Client: Here are the two sequences, starting with the target, Mini-circle protein: MTATTTTPRTAPEAPDAPSAPDSRGALDAERTDLLAALATARAALTGTVRGLDDEQAGRRPTVSALCPGGLVKHVASMEETWLRFVVQGPSAMSFDLPDGVTWSDLKAGTAREIPQWAIDHQSDFRMRPGETLAGILERYEEVAARSEQVIASVPDLSATQPLPDAPWSEPGAVLSVRGVLMHVITETAQHAGHADILRETLDGRTST
The starting binder, a nanobody of 112 residues: EVQLVESGGGLVQAGGSLRLSCVASGITIAGNLMAWYRQPPGNERDWVATIFRRFTFYADSVKGRFTVSRDNAKNTLYLQMNSLEPEDTATYYCWDLDWEIWGQGTLVTVSS

Computed backbone of the complex, before any changes:
Amino acid sequence: MTATTTTPRTAPEAPDAPSAPDSRGALDAERTDLLAALATARAALTGTVRGLDDEQAGRRPTVSALCPGGLVKHVASMEETWLRFVVQGPSAMSFDLPDGVTWSDLKAGTAREIPQWAIDHQSDFRMRPGETLAGILERYEEVAARSEQVIASVPDLSATQPLPDAPWSEPGAVLSVRGVLMHVITETAQHAGHADILRETLDGRTST
Amino acid sequence: EVQLVESGGGLVQAGGSLRLSCVASGITIAGNLMAWYRQPPGNERDWVATIFRRFTFYADSVKGRFTVSRDNAKNTLYLQMNSLEPEDTATYYCWDLDWEIWGQGTLVTVSS
Repeated sequence: MTATTTTPRTAPEAPDAPSAPDSRGALDAERTDLLAALATARAALTGTVRGLDDEQAGRRPTVSALCPGGLVKHVASMEETWLRFVVQGPSAMSFDLPDGVTWSDLKAGTAREIPQWAIDHQSDFRMRPGETLAGILERYEEVAARSEQVIASVPDLSATQPLPDAPWSEPGAVLSVRGVLMHVITETAQHAGHADILRETLDGRTST
Repeated sequence: EVQLVESGGGLVQAGGSLRLSCVASGITIAGNLMAWYRQPPGNERDWVATIFRRFTFYADSVKGRFTVSRDNAKNTLYLQMNSLEPEDTATYYCWDLDWEIWGQGTLVTVSS
């Protein structure tokens, strides 16, 4: 004979009012996971440059023009620009063209002048005279802190912004906040891998 | 050793054609912003053409006559020059922006 004890089972999905949907001051699981993945990718990248001096950070030890300090500098700029895009939309990514040049001209290979942004973009992968690795890392920390504030404050990770009108984008293409974060994580991790190979070539160390 | 080496220059009659080559050693040029410049005798170096990814750009003086291209497998930048004119006479230089290096140049002389 079994004694029957009446234990309330898990409250039947009793119609408690759903939790207030306000998560402005608290992160949901998705934002927590995405920010953790981004922080992990950033740490992988910055770990590759630990212990380098400025001269080493500017070296290009492979056949590629990449250098360790330039990769950190580029990734910091890339993250900053994409998180600005989350807030402002395509105006955060200005692609000025020279007078008399159209995107059709660029696609057709008939443009008469190099856009300054292309020159600037390729130059962004170098350490310039007077830049220091410490300064680049400090800026990256500031960018990271701002990114976390932006992601904590956006109402909806599914919200989209139109991508800039550019030859590498389909007309009318959009990208969500979630999509931006996934892109930033992916690019940061990819460049962490590049930086690992650069570091190994410089002094035999690898990240992990 | 990291270097760019131009070749293919020479003497050619007006209206003729030449193809210049710029072979890179010790670096990869895939994806780099690269350009051709030229220096006419006694003058400053002038921009001629640029390639960046699949995009190409040309100075007005050569548009429609010159074509820049790149063969990543051969690590080589090309300049196809057609309908050459005496004012195209110059030493032609290859430039890689990503590495900030110049080649040594190849002389093109266009005679009337």
Where on the target does the nanobody sit?

Consultant: On a patch built from two helical stretches, Leu106 to Ala108 and Trp117 to Ser123, and the loops around them: Arg60 to Ala65, Gly109 to Pro115, Arg126, and Pro167 with Trp168. Much of it is greasy, with arginines at the edges. Everything here, poses and outcomes alike, is computed; nothing has been measured in an assay. Numbers simply count along each chain, not by an antibody scheme.

Client: What does the nanobody bring to that patch?

Consultant: Three binding loops, CDR1 to CDR3, plus some framework. In CDR1, Leu33 meets the target's Ile114 and Ile119. In CDR2, Phe52, Phe55 and Phe57 cover greasy ground from Leu106 to Trp117 and Pro167. In CDR3, Trp99 lies against Arg60, Ser64 and Ala65, while Glu100 forms a salt bridge with Arg126. Framework Asp60 forms another with Arg112. Each step tries one swap on the parent, meaning the best design so far.

Client: Start with Phe55 to Tyr, in CDR2. True or false: the nanobody no longer binds the target as well as the parent?

Consultant: True; it is predicted to bind less well, so Phe55 stays. In the parent, Phe55 rests on the target's Leu106 and Pro167. The model can't place Tyr55 reliably, so its new contacts can't be read. Tyrosine adds a polar hydroxyl to much the same ring, which probably suits this greasy spot poorly.

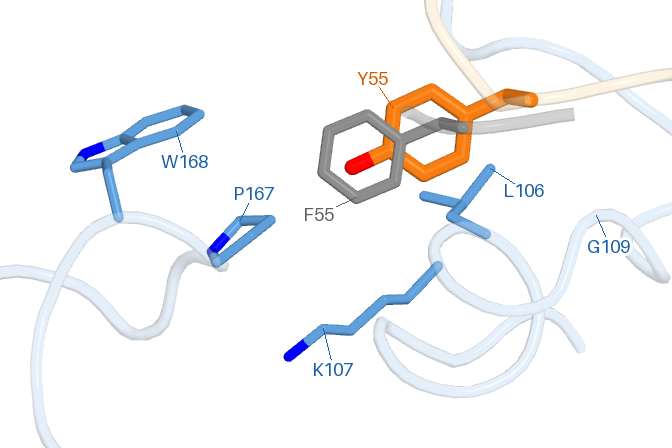
Phe55 to Tyr in close-up, with the old side chain gray, the new one orange and the target's Leu106, Lys107, Gly109, Pro167 and Trp168 blue. Here and below, any dashes link polar atoms that lie close in one sampled model; the text follows the consensus of the predictions, so the two can differ.

Client: Next is Thr56 to Pro, also in CDR2. Does it reduce binding to the target?

Consultant: No, it is predicted to increase it, and Pro56 is carried into the parent. The contacts don't show why: Thr56 only grazes the target's Gly109 and Thr110, and Pro56 only Gly109. Proline restricts the backbone, so a steadier loop is one possible reason.

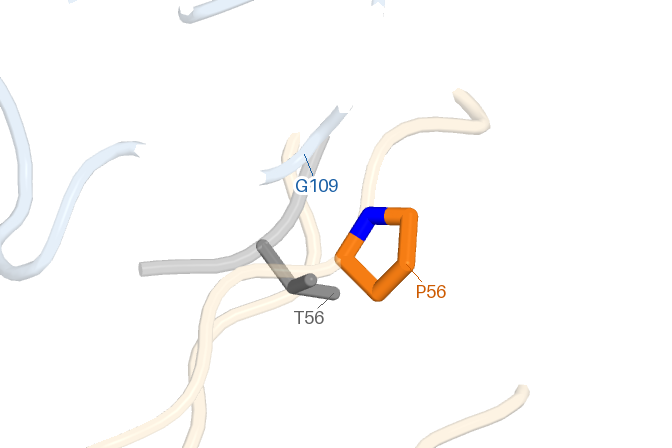
Thr56 to Pro in close-up, with the target's Gly109.

Client: Then Phe52 to Ile, in the same loop. How does it fare against the parent?

Consultant: It fares worse, by prediction, and Phe52 is kept. Phe52 lies across the target's Trp117, Ala118 and Gln122; Ile52 keeps only a light touch on Ala118. Isoleucine is greasy too, but it is smaller and has no ring, so it likely covers too little of this surface.

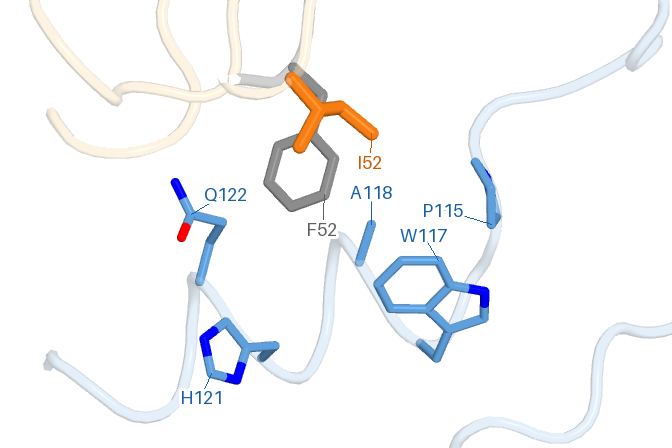
Phe52 to Ile in close-up, with the target's Pro115, Trp117, Ala118, His121 and Gln122.

Client: Over to CDR3, and Trp99 to Tyr. What is the binding consequence?

Consultant: Much reduced binding, as modelled, so the parent is unchanged. Trp99 sits against the target's Arg60, Ser64 and Ala65, and no dependable placement emerges for Tyr99. Tyrosine is still aromatic but smaller, so it may not fill the space that tryptophan does.

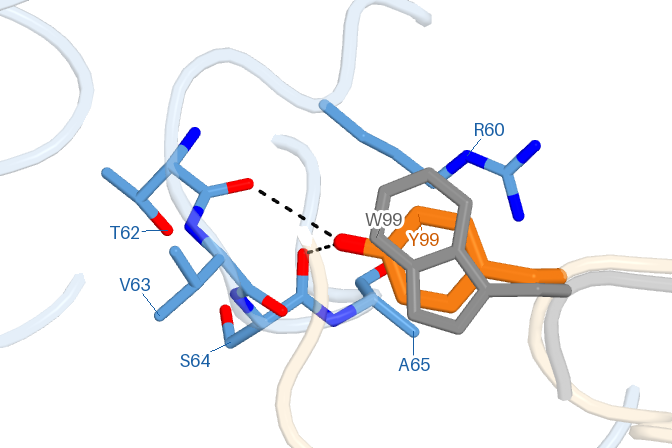
Trp99 to Tyr in close-up, with the target's Arg60, Thr62, Val63, Ser64 and Ala65.

Client: In CDR1, take Leu33 to Tyr. If it were built, would it beat the parent?

Consultant: Probably not; it is predicted to fall far short, and Leu33 remains. In the current parent, Leu33 touches the target's Ile114, Ala118 and Gln122. The model gives no trustworthy position for Tyr33. Tyrosine is bulkier and carries a hydroxyl, and either could be hard to fit where a compact, greasy leucine sits.

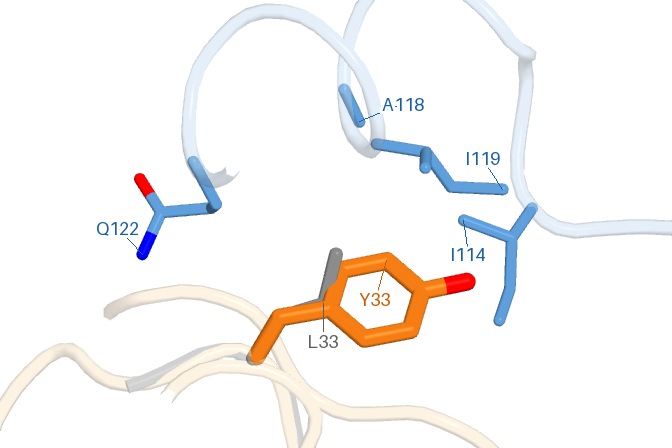
Leu33 to Tyr, laid onto the earlier design's pose, with the target's Ile114, Ala118, Ile119 and Gln122.

Client: Back in CDR2, Phe57 to Tyr. True or false: it binds less well than the parent?

Consultant: True, and by a wide margin in the prediction; Phe57 stays. Its ring lies on the target's Leu106, Ala111 and Pro115, all nonpolar. Tyr57 has no pose firm enough to interpret. As the swap mainly adds a hydroxyl, the likely problem is a polar group in greasy surroundings.

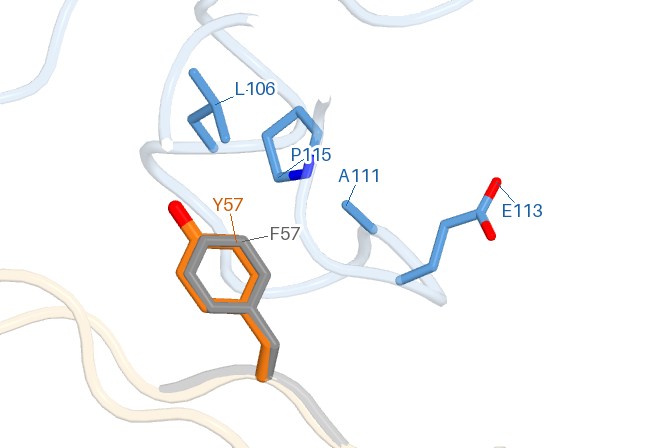
Phe57 to Tyr, laid onto the earlier design's pose, with the target's Leu106, Ala111, Glu113 and Pro115.

Client: Does Trp99 to Leu, in CDR3, reduce binding?

Consultant: Yes, it is predicted to reduce it greatly, and Trp99 is retained. The parent's contacts with the target's Arg60, Ser64 and Ala65 have no readable replacement, because Leu99 can't be placed with confidence. Leucine is greasy but much smaller than tryptophan, so lost bulk again looks like the likeliest cause.

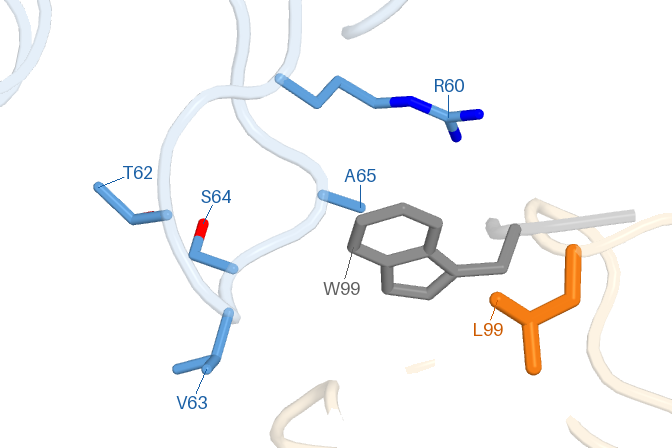
Trp99 to Leu, laid onto the earlier design's pose, with the target's Arg60, Thr62, Val63, Ser64 and Ala65.

Client: And Phe57 to Asp, in CDR2: how does that fare, briefly?

Consultant: Far worse than the parent, according to the model, so it is dropped. Phe57 has the same greasy neighbours as before, the target's Leu106, Ala111 and Pro115, and Asp57 finds no settled position. The swap trades a large ring for a small negative charge, which probably can't make up for the lost greasy contact.

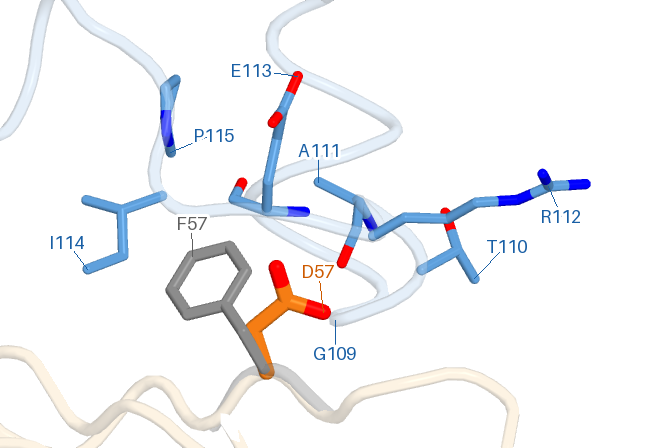
Phe57 to Asp, laid onto the earlier design's pose, with the target's loop from Gly109 to Pro115.

Client: Next door is Tyr58 to Val. Summarise its consequence for binding.

Consultant: Essentially unaltered binding, by prediction; the parent keeps Tyr58. That side chain only brushes the target's Ala111 and Arg112. With Val58, a backbone-to-backbone hydrogen bond to Ala111 appears, yet with no overall gain. The position seems to lean little on its side chain.

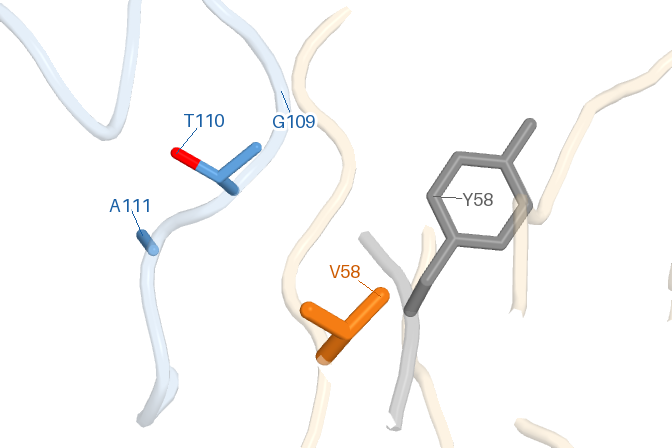
Tyr58 to Val in close-up, with the target's Gly109, Thr110 and Ala111.

Client: Suppose Phe52 to Ser, in CDR2, were built. Would it beat the parent?

Consultant: Most likely not; the prediction puts it far behind, and Phe52 stays. The parent's ring covers the target's Trp117, Ala118 and Gln122, whereas the model is unsure where Ser52 goes. Serine is small and polar, so it probably can't replace that broad greasy contact.

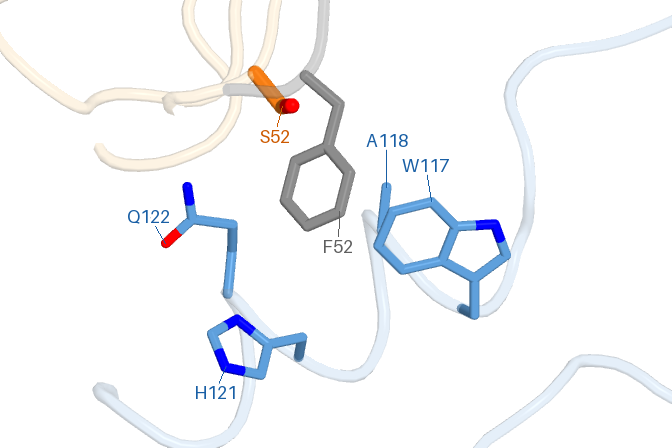
Phe52 to Ser in close-up, with the target's Trp117, Ala118, His121 and Gln122.

Client: In CDR3, Asp98 to Met. True or false: the nanobody no longer binds as well as the parent?

Consultant: True; it is predicted to bind less well, so Asp98 is kept. Both residues make a backbone hydrogen bond to the target's Arg60. Asp98 also makes a hydrogen bond to Gln122, while Met98 instead lies against Ala65, Gln122 and Phe125. Elsewhere, Thr28 loses Ser64, Gly31 loses its backbone hydrogen bond to Gln122, and Leu33 loses Ile114. The new greasy contacts apparently don't repay those losses.

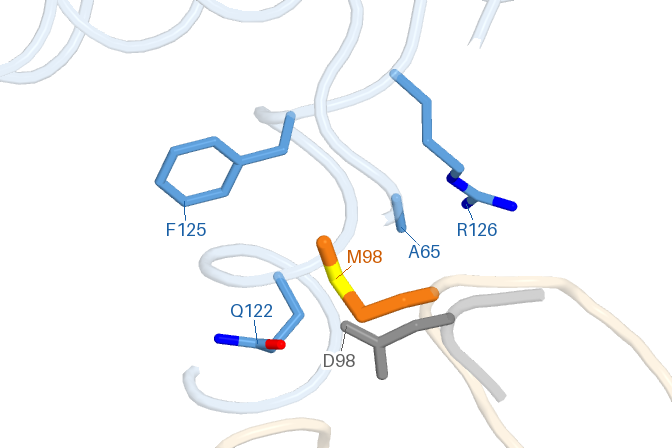
Asp98 to Met in close-up, with the target's Ala65, Gln122, Phe125 and Arg126.

Client: Does Trp99 to Met, in CDR3, reduce binding?

Consultant: Yes, and heavily, in the prediction; Trp99 stays in the parent. Met99 has no reliable pose to set against tryptophan's contacts with the target's Arg60, Ser64 and Ala65. Methionine is long and flexible but lacks the broad double ring, which is probably what this spot misses.

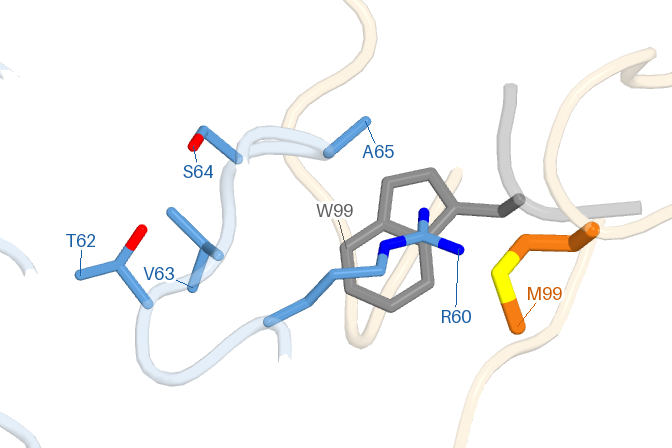
Trp99 to Met in close-up, with the target's Arg60, Thr62, Val63, Ser64 and Ala65.

Client: Beside it, Glu100 to Tyr. How does it fare?

Consultant: Far worse than the parent, as computed, so Glu100 remains. It forms salt bridges with the target's Arg126 and Arg128. Tyr100 can't be placed confidently, and having no negative charge it can't form them. That loss is the likely reason.

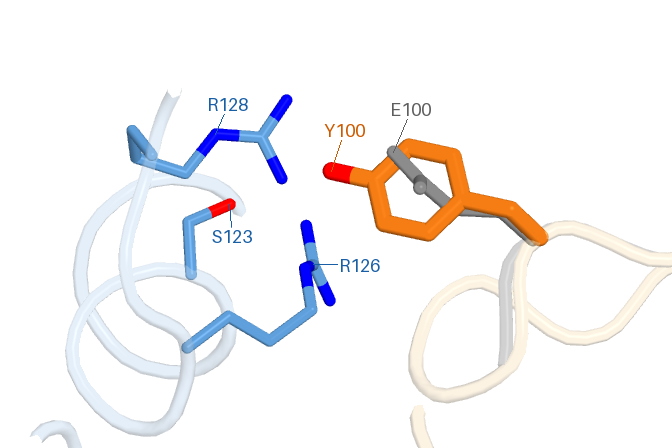
Glu100 to Tyr, laid onto the earlier design's pose, with the target's Ser123, Arg126 and Arg128.

Client: At the end of CDR2, Ala59 to Phe. What is the consequence for binding?

Consultant: Enhanced binding, by prediction, and Phe59 joins Pro56 in the parent. Ala59 has no steady contact, while Phe59 lies against the target's Arg112. Nearby, Trp47 gains Ala111 and Pro115, and Phe52 gains Trp168, though Leu33 loses Ile114. The larger side chain probably helps by covering target surface that alanine leaves open.

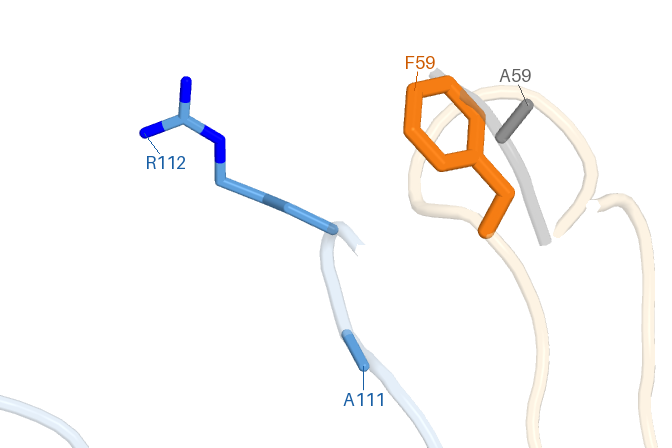
Ala59 to Phe in close-up, with the target's Ala111 and Arg112.

Client: In CDR1, Gly26 to Arg. Assuming it were built, would it beat the parent?

Consultant: Probably not; it is predicted to fall short, and Gly26 stays. Glycine and arginine alike merely skim the target's Val63. The losses lie elsewhere: Trp47 from Pro115, Phe57 from Trp117, and Asp60's backbone hydrogen bond with Ala111. How a swap at position 26 would cause them isn't clear from the contacts.

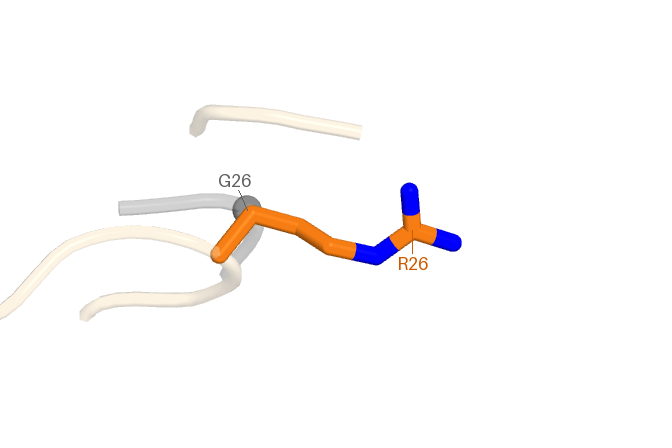
Gly26 to Arg in close-up, with no target residue near enough to be drawn.

Client: Also in CDR1, Gly31 to Phe. True or false: it binds less well than the parent?

Consultant: False; it is predicted to bind better, and Phe31 enters the parent. The backbone hydrogen bond to the target's Gln122 is there before and after. The new side chain shows no contact of its own, and Phe52 even loses Trp168, so the contacts leave the gain unexplained.

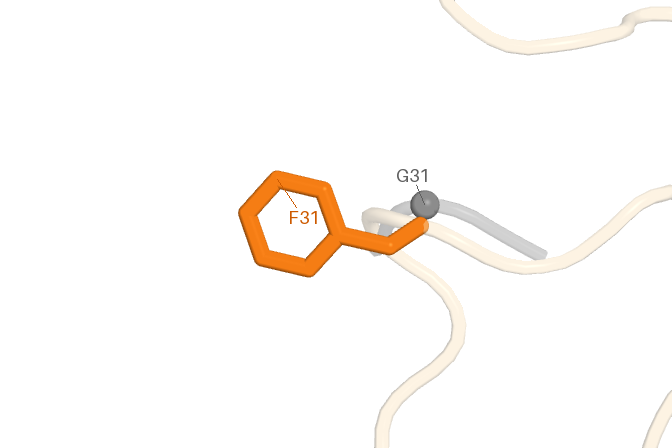
Gly31 to Phe in close-up, with no target residue near enough to be drawn.

Client: Which design stands as the overall best?

Consultant: The one carrying Gly31 to Phe, Thr56 to Pro and Ala59 to Phe. It is predicted to bind far better than the starting nanobody, though confidence in its modelled interface is only moderate.
Its sequence: EVQLVESGGGLVQAGGSLRLSCVASGITIAFNLMAWYRQPPGNERDWVATIFRRFPFYFDSVKGRFTVSRDNAKNTLYLQMNSLEPEDTATYYCWDLDWEIWGQGTLVTVSS

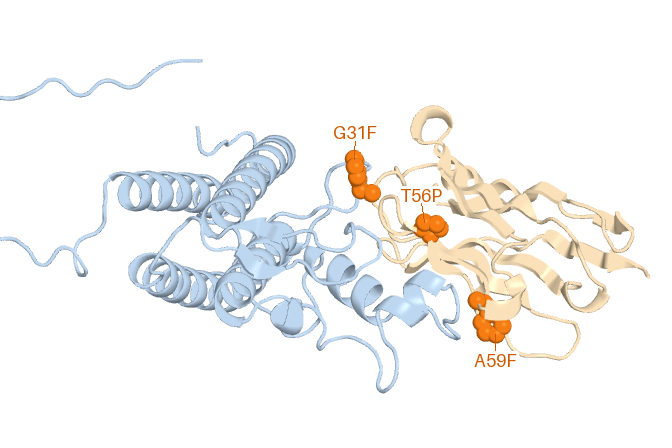
The whole complex, with the target pale blue, the nanobody pale orange and the side chains that differ from the start as orange spheres.

Client: So what does this target want from a binder?

Consultant: The predictions favor large greasy side chains over its greasy centre and negative charge beside its arginines. In CDR2, keep phenylalanine at 52, 55 and 57: a smaller residue at 52, a hydroxyl at 55, and either a hydroxyl or a charge at 57 all cost predicted binding. At 33, leucine is favored over tyrosine. At 99, keep tryptophan, since tyrosine, leucine and methionine all fall far behind.

For polar contacts, keep Glu100 facing the target's Arg126, and Asp98 with its hydrogen bond to Gln122. Asp60's salt bridge with Arg112 persists in the best design, but no swap tests it.

Around that core, phenylalanine at 59 is favored and has a visible partner in Arg112. Proline at 56 and phenylalanine at 31 are favored too, for reasons the contacts don't settle. Position 58 accepts tyrosine or valine about equally, and arginine at 26 is best avoided.